Designing a minibinder for an OsmC family peroxiredoxin

Target, an OsmC family peroxiredoxin from Ignavibacteriales: MRNNVNTEAIYGFEKEIYNNLSVSEKEESISGSWNFDNEVGQFKAHVKSEFGNAIMLSDNKTSLGGNGVQPSPMQYILFGIASGFVGALVNKAALNNYHIQDIKVKAVASTNYDMFFSIEERNPVEKLTITANIYSDEDVHGLLKLKNDIMDCCPPLSLIKKDNIEVIINVRKSS

Starting binder: SAAQLARVRSILEKLAADGNEDAQKALAYLEENGWKSAKIYVVTNNAGKQSIEVFDPEDLDKPLFVVFFSDDDN

Predicted structure:
């Protein structure tokens, strides 16, 4: 276990894939419904994980008629992107024997409602910026190189046009 | 480590002597409040740019000072 990653499980999965390529193919799904009874959490989903489940609630912002209490749909997307990016980074670091002390991440989407209100023809999300601050005493060059490997293989990031994504990585060595 | 802190001090002192205002402000703060009063990081970004970032330990989201430096200052 390195960086809270079970690397033995990853190596085991890799061996399974080499023995049968179809093992690499996975499906991800959620099911949800709208709450018509004026309750907080306009959208509700029961999300099942391998060994657990969670109730996820979402509200539109108040400016779009929502409650503004539960996370917005865009915030859930940013959560998936940020956690997916950090998870891939920490996994690759662990597989390369890099120790990471901490990671802090911020994900920002530049959005607008011009198309929604028929004001102007414009992409509702024009840019996504991920800023990752890696706290580690390991090889800076090796840590920074991990970004390039992740950009092509991180499933949540693959849903977004690469021209619309900016990734900023800072390696911070404590003094 | 003490070695890394000594390198940071040397970089800041050199830059401040050369007229770098951010380095002068960072040194003034550290000398007034003590070098152990802050969290100090040497930061390298994915474009190869290097800086010294000085944080209040109670607010690690926003640095008090950011001082850019080059390999020649190290």
């Amino acid at each position: 276990m390195r960086n809270n990653v079970n690397t033995e499980a990853i190596y085991g999965f890799e061996k399974e894939i080499y023995n049968n390529l179809s093992v690499s193919e996975k499906e991800e799904s959620i099911s949800g419904s709208w709450n018509f009874d004026n309750e907080v959490g306009q959208f509700k989903a029961h999300v099942k994980s391998e060994f657990g489940n969670a109730i996820m609630l979402s509200d539109n912002k108040t400016s779009l008629g929502g409650n503004g209490v539960q996370p917005s749909p865009m915030q859930y997307i940013l959560f998936g992107i940020a956690s997916g990016f950090v998870g891939a980074l920490v996994n690759k670091a662990a597989l390369n024997n890099y120790h990471i002390q901490d990671i802090k991440v911020k994900a920002v989407a530049s959005t607008n409602y011009d198309m929604f209100f028929s004001i102007e023809e414009r992409n509702p999300v024009e840019k996504l910026t991920i800023t990752a601050n890696i706290y580690s005493d390991e090889d800076v060059h090796g840590l920074l190189k991990l970004k390039n490997d992740i950009m092509d293989c991180c499933p949540p990031l693959s849903l977004i046009k690469k021209d619309n994504i900016e990734v900023i990585i800072n390696v911070r060595k404590s003094s | 480590s003490a070695a890394q802190l000594a390198r940071v001090r040397s970089i800041l002192e050199k830059l401040a002597a050369d007229g770098n205002e951010d380095a002068q402000k960072a040194l003034a703060y550290l000398e007034e409040n003590g070098w152990k009063s802050a969290k100090i990081y040497v930061v390298t970004n994915n474009a190869g740019k290097q800086s010294i970032e000085v944080f209040d330990p109670e607010d690690l989201d926003k640095p008090l000072f950011v001082v850019f430096f080059s390999d020649d200052d190290n």

All structures and effects described here were computed, and none was confirmed by experiment.

Step 1. Q4->D + L5->K changed two residues in the binder's first helix, both resting against target S175. The modelled interface improved, and both substitutions were kept. The new side chains still lay against S175, so the contacts did not explain the gain.

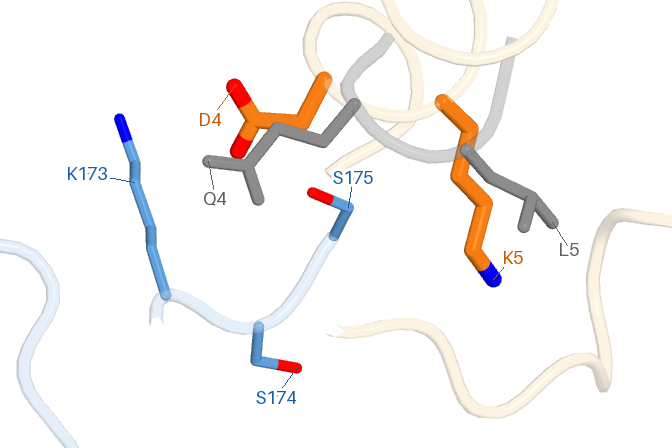
Q4->D + L5->K near target S175, with old side chains gray, new ones orange and target residues blue. In every panel, a dashed line is a polar contact in that particular model; only those that persist from model to model count as bonds in the text.

Step 2. Y41->Q + V43->A altered the binder's first strand, where Y41 lay against target Y135 and R172 to S174, and V43 against N170 and R172. Binding was predicted to be greatly impaired, and the pair was dropped. The complex could not be modelled reliably, perhaps because the smaller side chains covered too little of the target's strand.

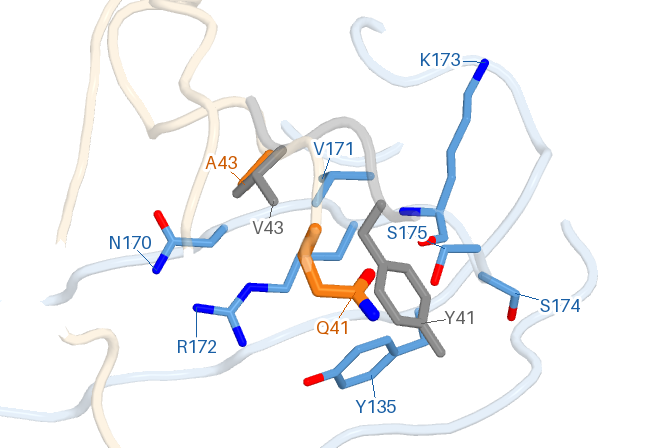
Y41->Q + V43->A beside target Y135 and N170 to S175.

Step 3. D4->Y + E53->Y replaced two acidic residues, one touching target S175 and the other, in the binder's second strand, forming a salt bridge with target R172. This variant was expected to be a far weaker binder and was discarded. Its placement was uncertain. Losing the charge pair was a plausible cause, although D4->Y may have contributed.

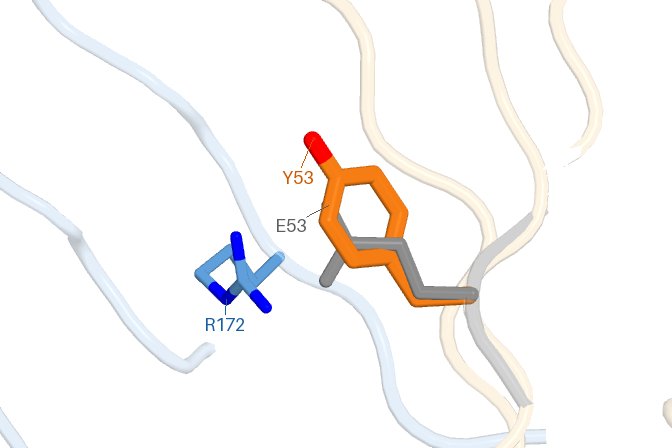
E53->Y near target R172, overlaid on the earlier design's pose.

Step 4. S1->E + Y41->W + E53->Q changed a residue grazing target S175, the ring lying on Y135 and R172 to S174, and the partner of R172. The modelled interface deteriorated sharply, and nothing was kept. No dependable arrangement emerged. Glutamine resembles glutamate but lacks its charge, and tryptophan may have been too bulky.

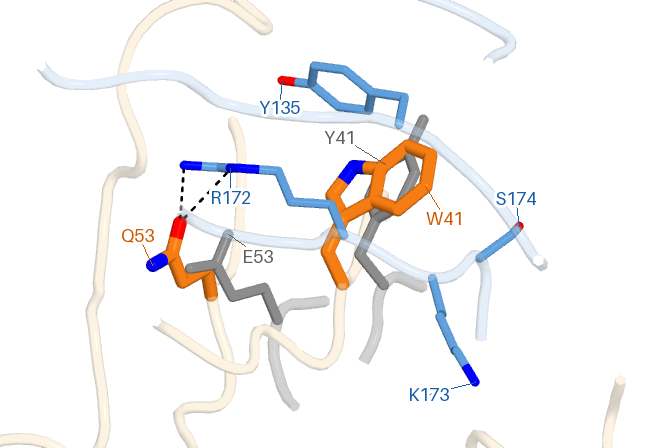
Y41->W + E53->Q beside target Y135 and R172 to S174.

Step 5. K39->T + N46->R + E53->V involved a slight contact with target S174, a loop asparagine hydrogen-bonded to the backbone of target V167 and I169, and the R172 salt bridge. The set was predicted to impair binding severely and was rejected. The binder had no reliable position, possibly because valine cannot pair with a charge and the long arginine could not reproduce asparagine's short-range bonds.

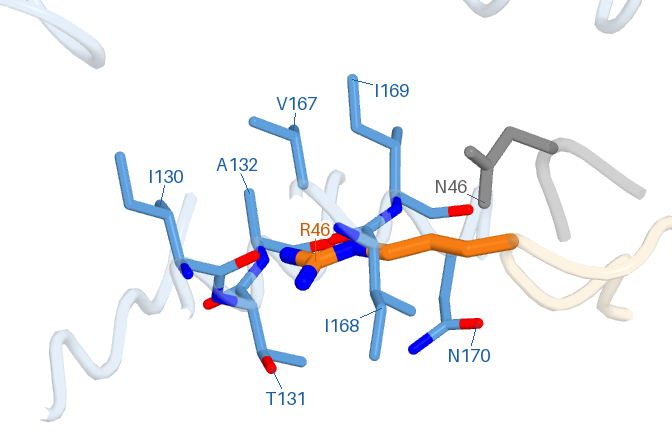
N46->R near target V167 to N170, overlaid on the earlier design's pose.

Step 6. V8->Y + K39->E + E53->Q replaced residues brushing target S175 and S174, along with the partner of R172. A much weaker binder was expected, so the best design so far stayed unchanged. Docking was again uncertain. Steps 3 to 6 all removed the negative charge at binder position 53, which suggested that it mattered, though it was never removed alone.

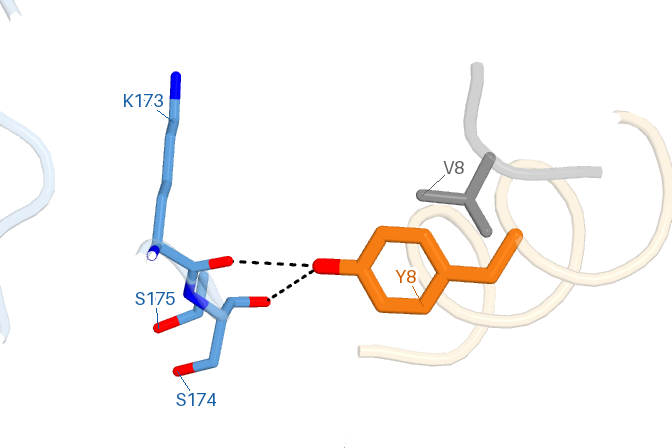
V8->Y beside target K173, S174 and S175.

Step 7. K39->R + I40->L were conservative substitutions at residues that, respectively, grazed target S174 and lay against S175 with a backbone hydrogen bond. The modelled interface deteriorated, and both were set aside. L40 kept the old contacts, R39 found no lasting partner, and binder Y41 lost touch with target K173. A small shift of the strand may have been responsible.

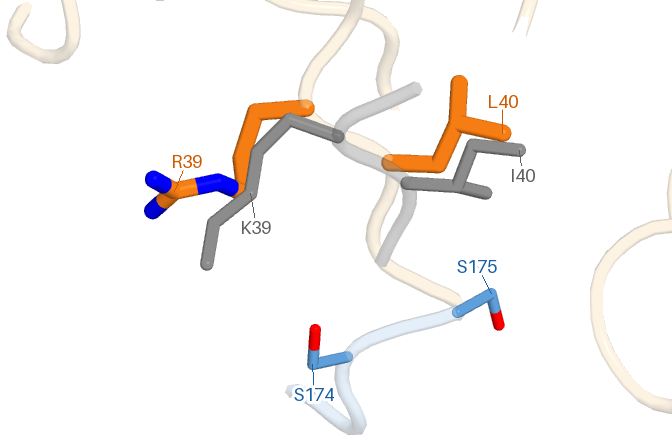
K39->R + I40->L beside target S174 and S175.

Step 8. Y41->F + T44->F removed the hydroxyl from the ring lying on target Y135 and R172 to S174, and enlarged a residue that touched V140 and was backbone-bonded to V171. The pair was predicted to improve binding and was carried forward. F41 kept its contacts except K173, F44 retained the threonine's, and binder N46 gained target I168. A larger nonpolar side chain plausibly suited the surface around V140, but neither substitution was tested alone.

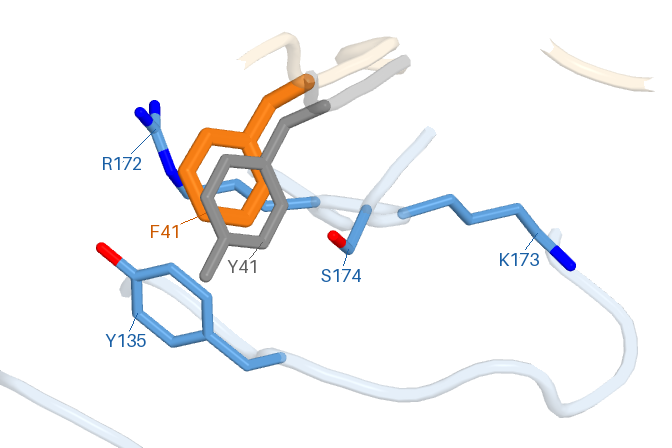
Y41->F against target Y135 and R172 to S174.

Step 9. F41->D + V42->Q replaced the ring covering target Y135, R172 and S174, and a valine backbone-bonded to K173. Predicted binding was heavily impaired, and neither was retained. No trustworthy complex was obtained. Aspartate might seem a good partner for R172, but it probably could not replace the ring's broad surface, and glutamine added further polarity to the strand.

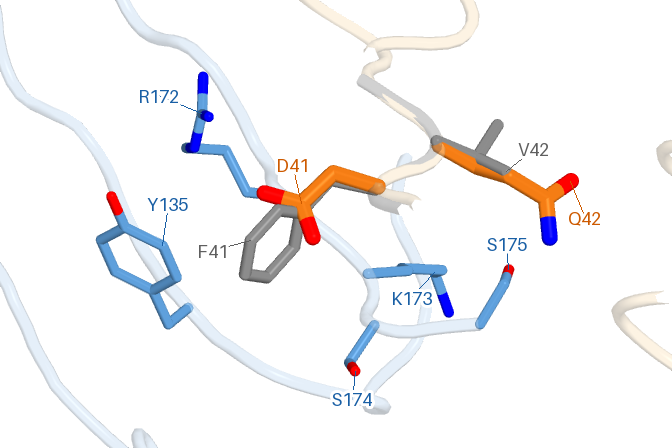
F41->D + V42->Q near target Y135 and R172 to S175, overlaid on the earlier design's pose.

Step 10. R7->L + K49->E + F55->H changed two residues without persistent target contacts and one that skimmed R172. The result was expected to be a stronger binder and became the best design so far. L7 grazed target V140, H55 still skimmed R172, and E49 touched nothing consistently. Binder D4 now met V140 and bonded to its backbone, despite approaching the like-charged D139, while F41, V43 and F44 lost target Y135, N170 and V140, respectively. The binder may have resettled, with its helix better seated.

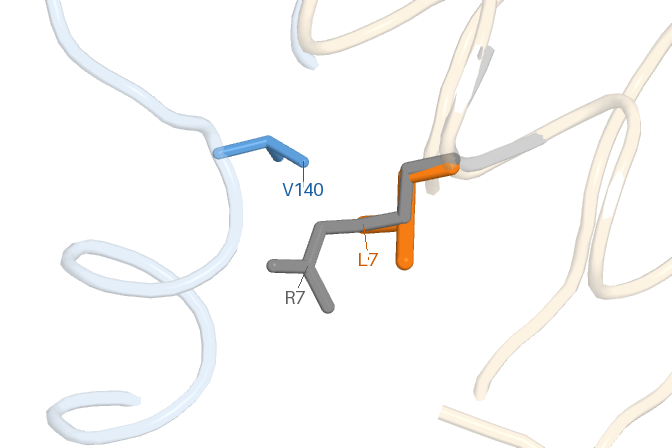
R7->L near target V140, with the old binder overlaid on the new pose.

Step 11. V8->G + N45->Y + F69->Y altered only light contacts: V8 with target S175, N45 with M151, I169 and N170, and F69 with L144. The modelled interface deteriorated badly, and the set was abandoned. The binding arrangement was uncertain. Glycine may have destabilized the helix, or tyrosine at 45 may have crowded the target.

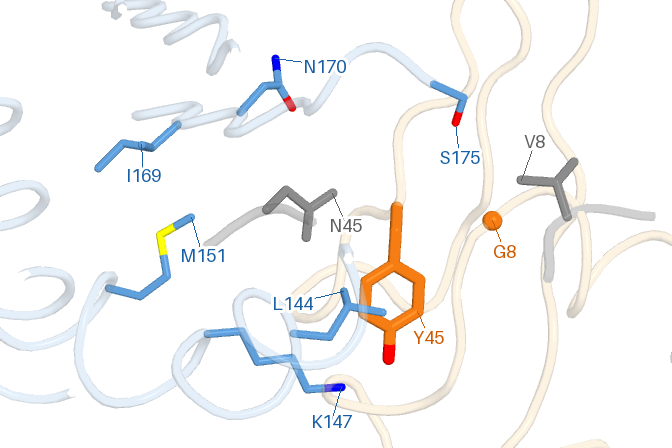
V8->G + N45->Y near target M151, I169, N170 and S175, overlaid on the earlier design's pose.

Step 12. I40->Y + F44->V changed a residue backbone-bonded to target S175 and a ring that by now nestled among target L143, K147, I150, M151 and V171. This was expected to be a far weaker binder and went no further. It could not be placed with confidence. Valine probably underfilled that largely hydrophobic groove between helix and strand, though the tyrosine could also have interfered.

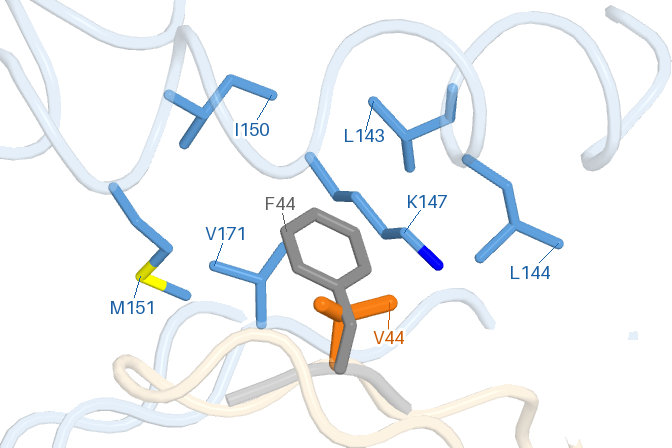
F44->V among target L143, K147, I150, M151 and V171, overlaid on the earlier design's pose.

Step 13. K14->A + F41->A + N45->S shortened a residue without stable target contact, the ring on target R172 to S174, and the asparagine skimming M151, I169 and N170. The trio was predicted to impair binding greatly and was dropped. A41 touched only R172, and the binder's helix and K39 lost their contacts with target S175 and S174. A hydrogen bond from S45 to target N170 and extra packing by V43 and F44 apparently could not compensate.

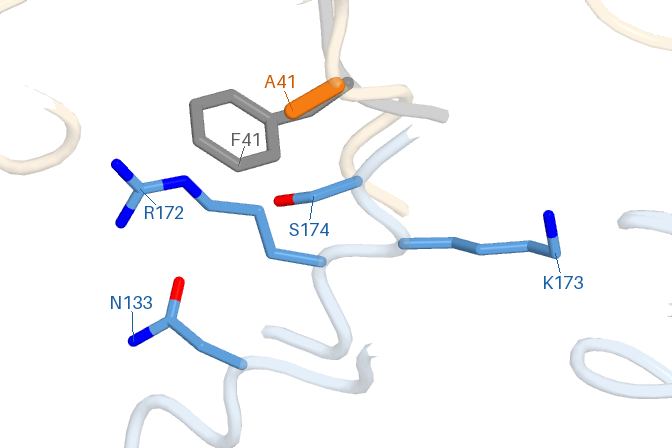
F41->A beside target N133 and R172 to S174.

Step 14. K39->R + V42->Y + E53->D changed a lysine hydrogen-bonded to target S174, a valine touching V140 and L144, and the partner of R172. The modelled interface improved, and all three were adopted. R39 kept the bond and reached target Y135, Y42 preserved the valine's contacts and its backbone bond to K173, and D53 held the salt bridge. Binder S1 and D4 engaged target D139 and F41 gained N133, although polar links to K147 were lost. Broader coverage with the charge preserved may explain the gain. Since K39->R also featured in step 7, its value may depend on its neighbours.

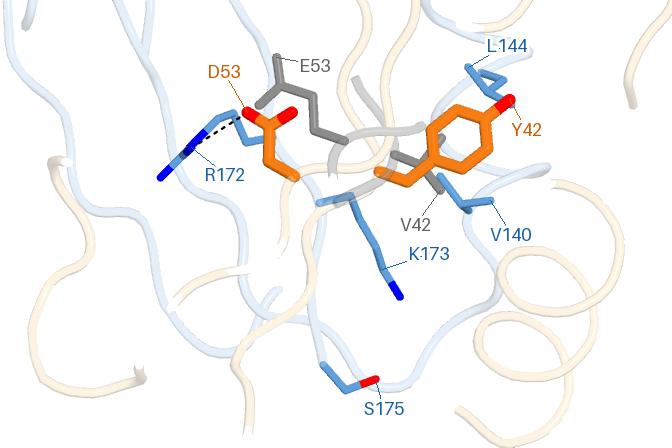
V42->Y + E53->D near target V140, L144, R172 and K173.

Step 15. N46->D + L60->D put acids in two binder loops. N46 had touched target M151, I168 and I169 and bonded to the backbone of V167 and I169, while L60's backbone bonded to R172. A weaker binder was expected, and neither substitution was kept. D60 added a hydrogen bond to target Y135, but D46 lost V167 and I168. Aspartate lacks asparagine's amide hydrogens, which probably cost the bond to V167.

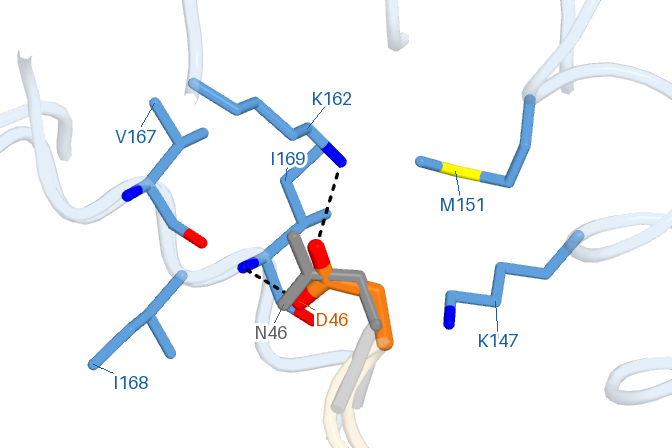
N46->D beside target M151 and V167 to I169.

Step 16. F41->M + Y42->L + L60->Y replaced the ring spanning target N133, Y135 and R172 to S174, the ring on V140 and L144, and the loop residue bonded to R172. The modelled interface deteriorated greatly, and the set was rejected. M41 touched only R172 and S174, L42 kept just its backbone bond, and Y60 made no lasting contact. Hydrophobicity alone seemed insufficient, with side-chain shape probably mattering too.

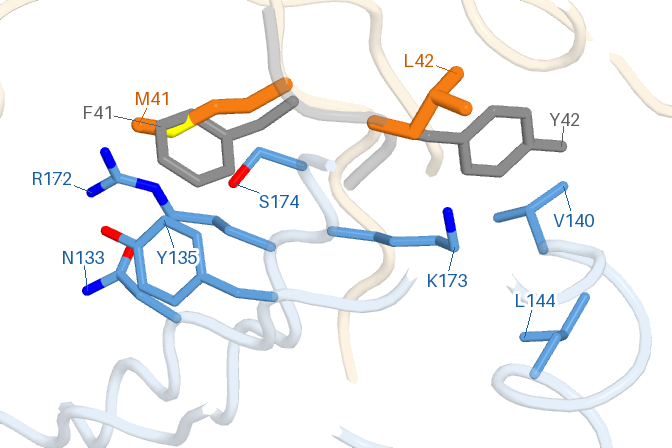
F41->M + Y42->L near target N133, Y135, V140, L144 and R172 to S174.

The best design overall came from step 14 and also carried the substitutions of steps 1, 8 and 10. It was expected to be a far stronger binder than the start.

Final binder: SAADKALVRSILEKLAADGNEDAQKALAYLEENGWKSARIFYVFNNAGEQSIDVHDPEDLDKPLFVVFFSDDDN

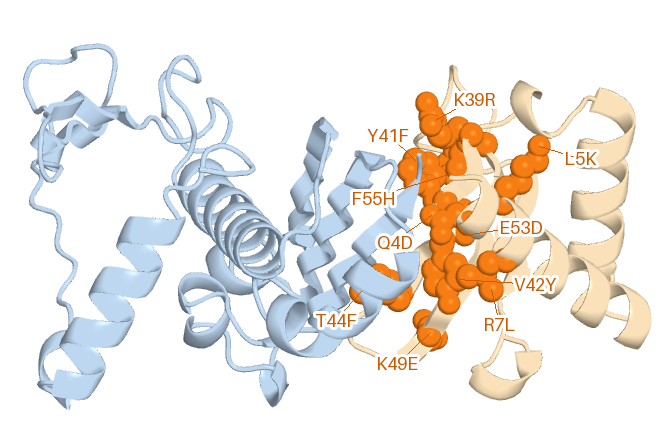
The final complex, with the target pale blue, the binder pale orange and side chains differing from the start as orange spheres.

The predictions favored a binder strand paired with the target's, through backbone bonds from binder positions 42, 44 and 46 to target K173, V171 and I169. On one face, they favored phenylalanine at 41 (tyrosine was tolerated), covering target N133, Y135 and R172 to S174. On the other, they favored tyrosine or valine at 42 against target V140 and L144, and phenylalanine at 44 among L143, L144, K147, M151 and V171. The preferred polar anchors were asparagine at 46 for the target backbone and an acid at 53 for R172, which binder H55 and L60 also engaged in the final model.

Because substitutions came in groups, these preferences remain inferences. The predictions argued against replacing the ring at 41 with a nonaromatic residue or tryptophan, shrinking 44, putting a charge at 46 and neutralizing 53.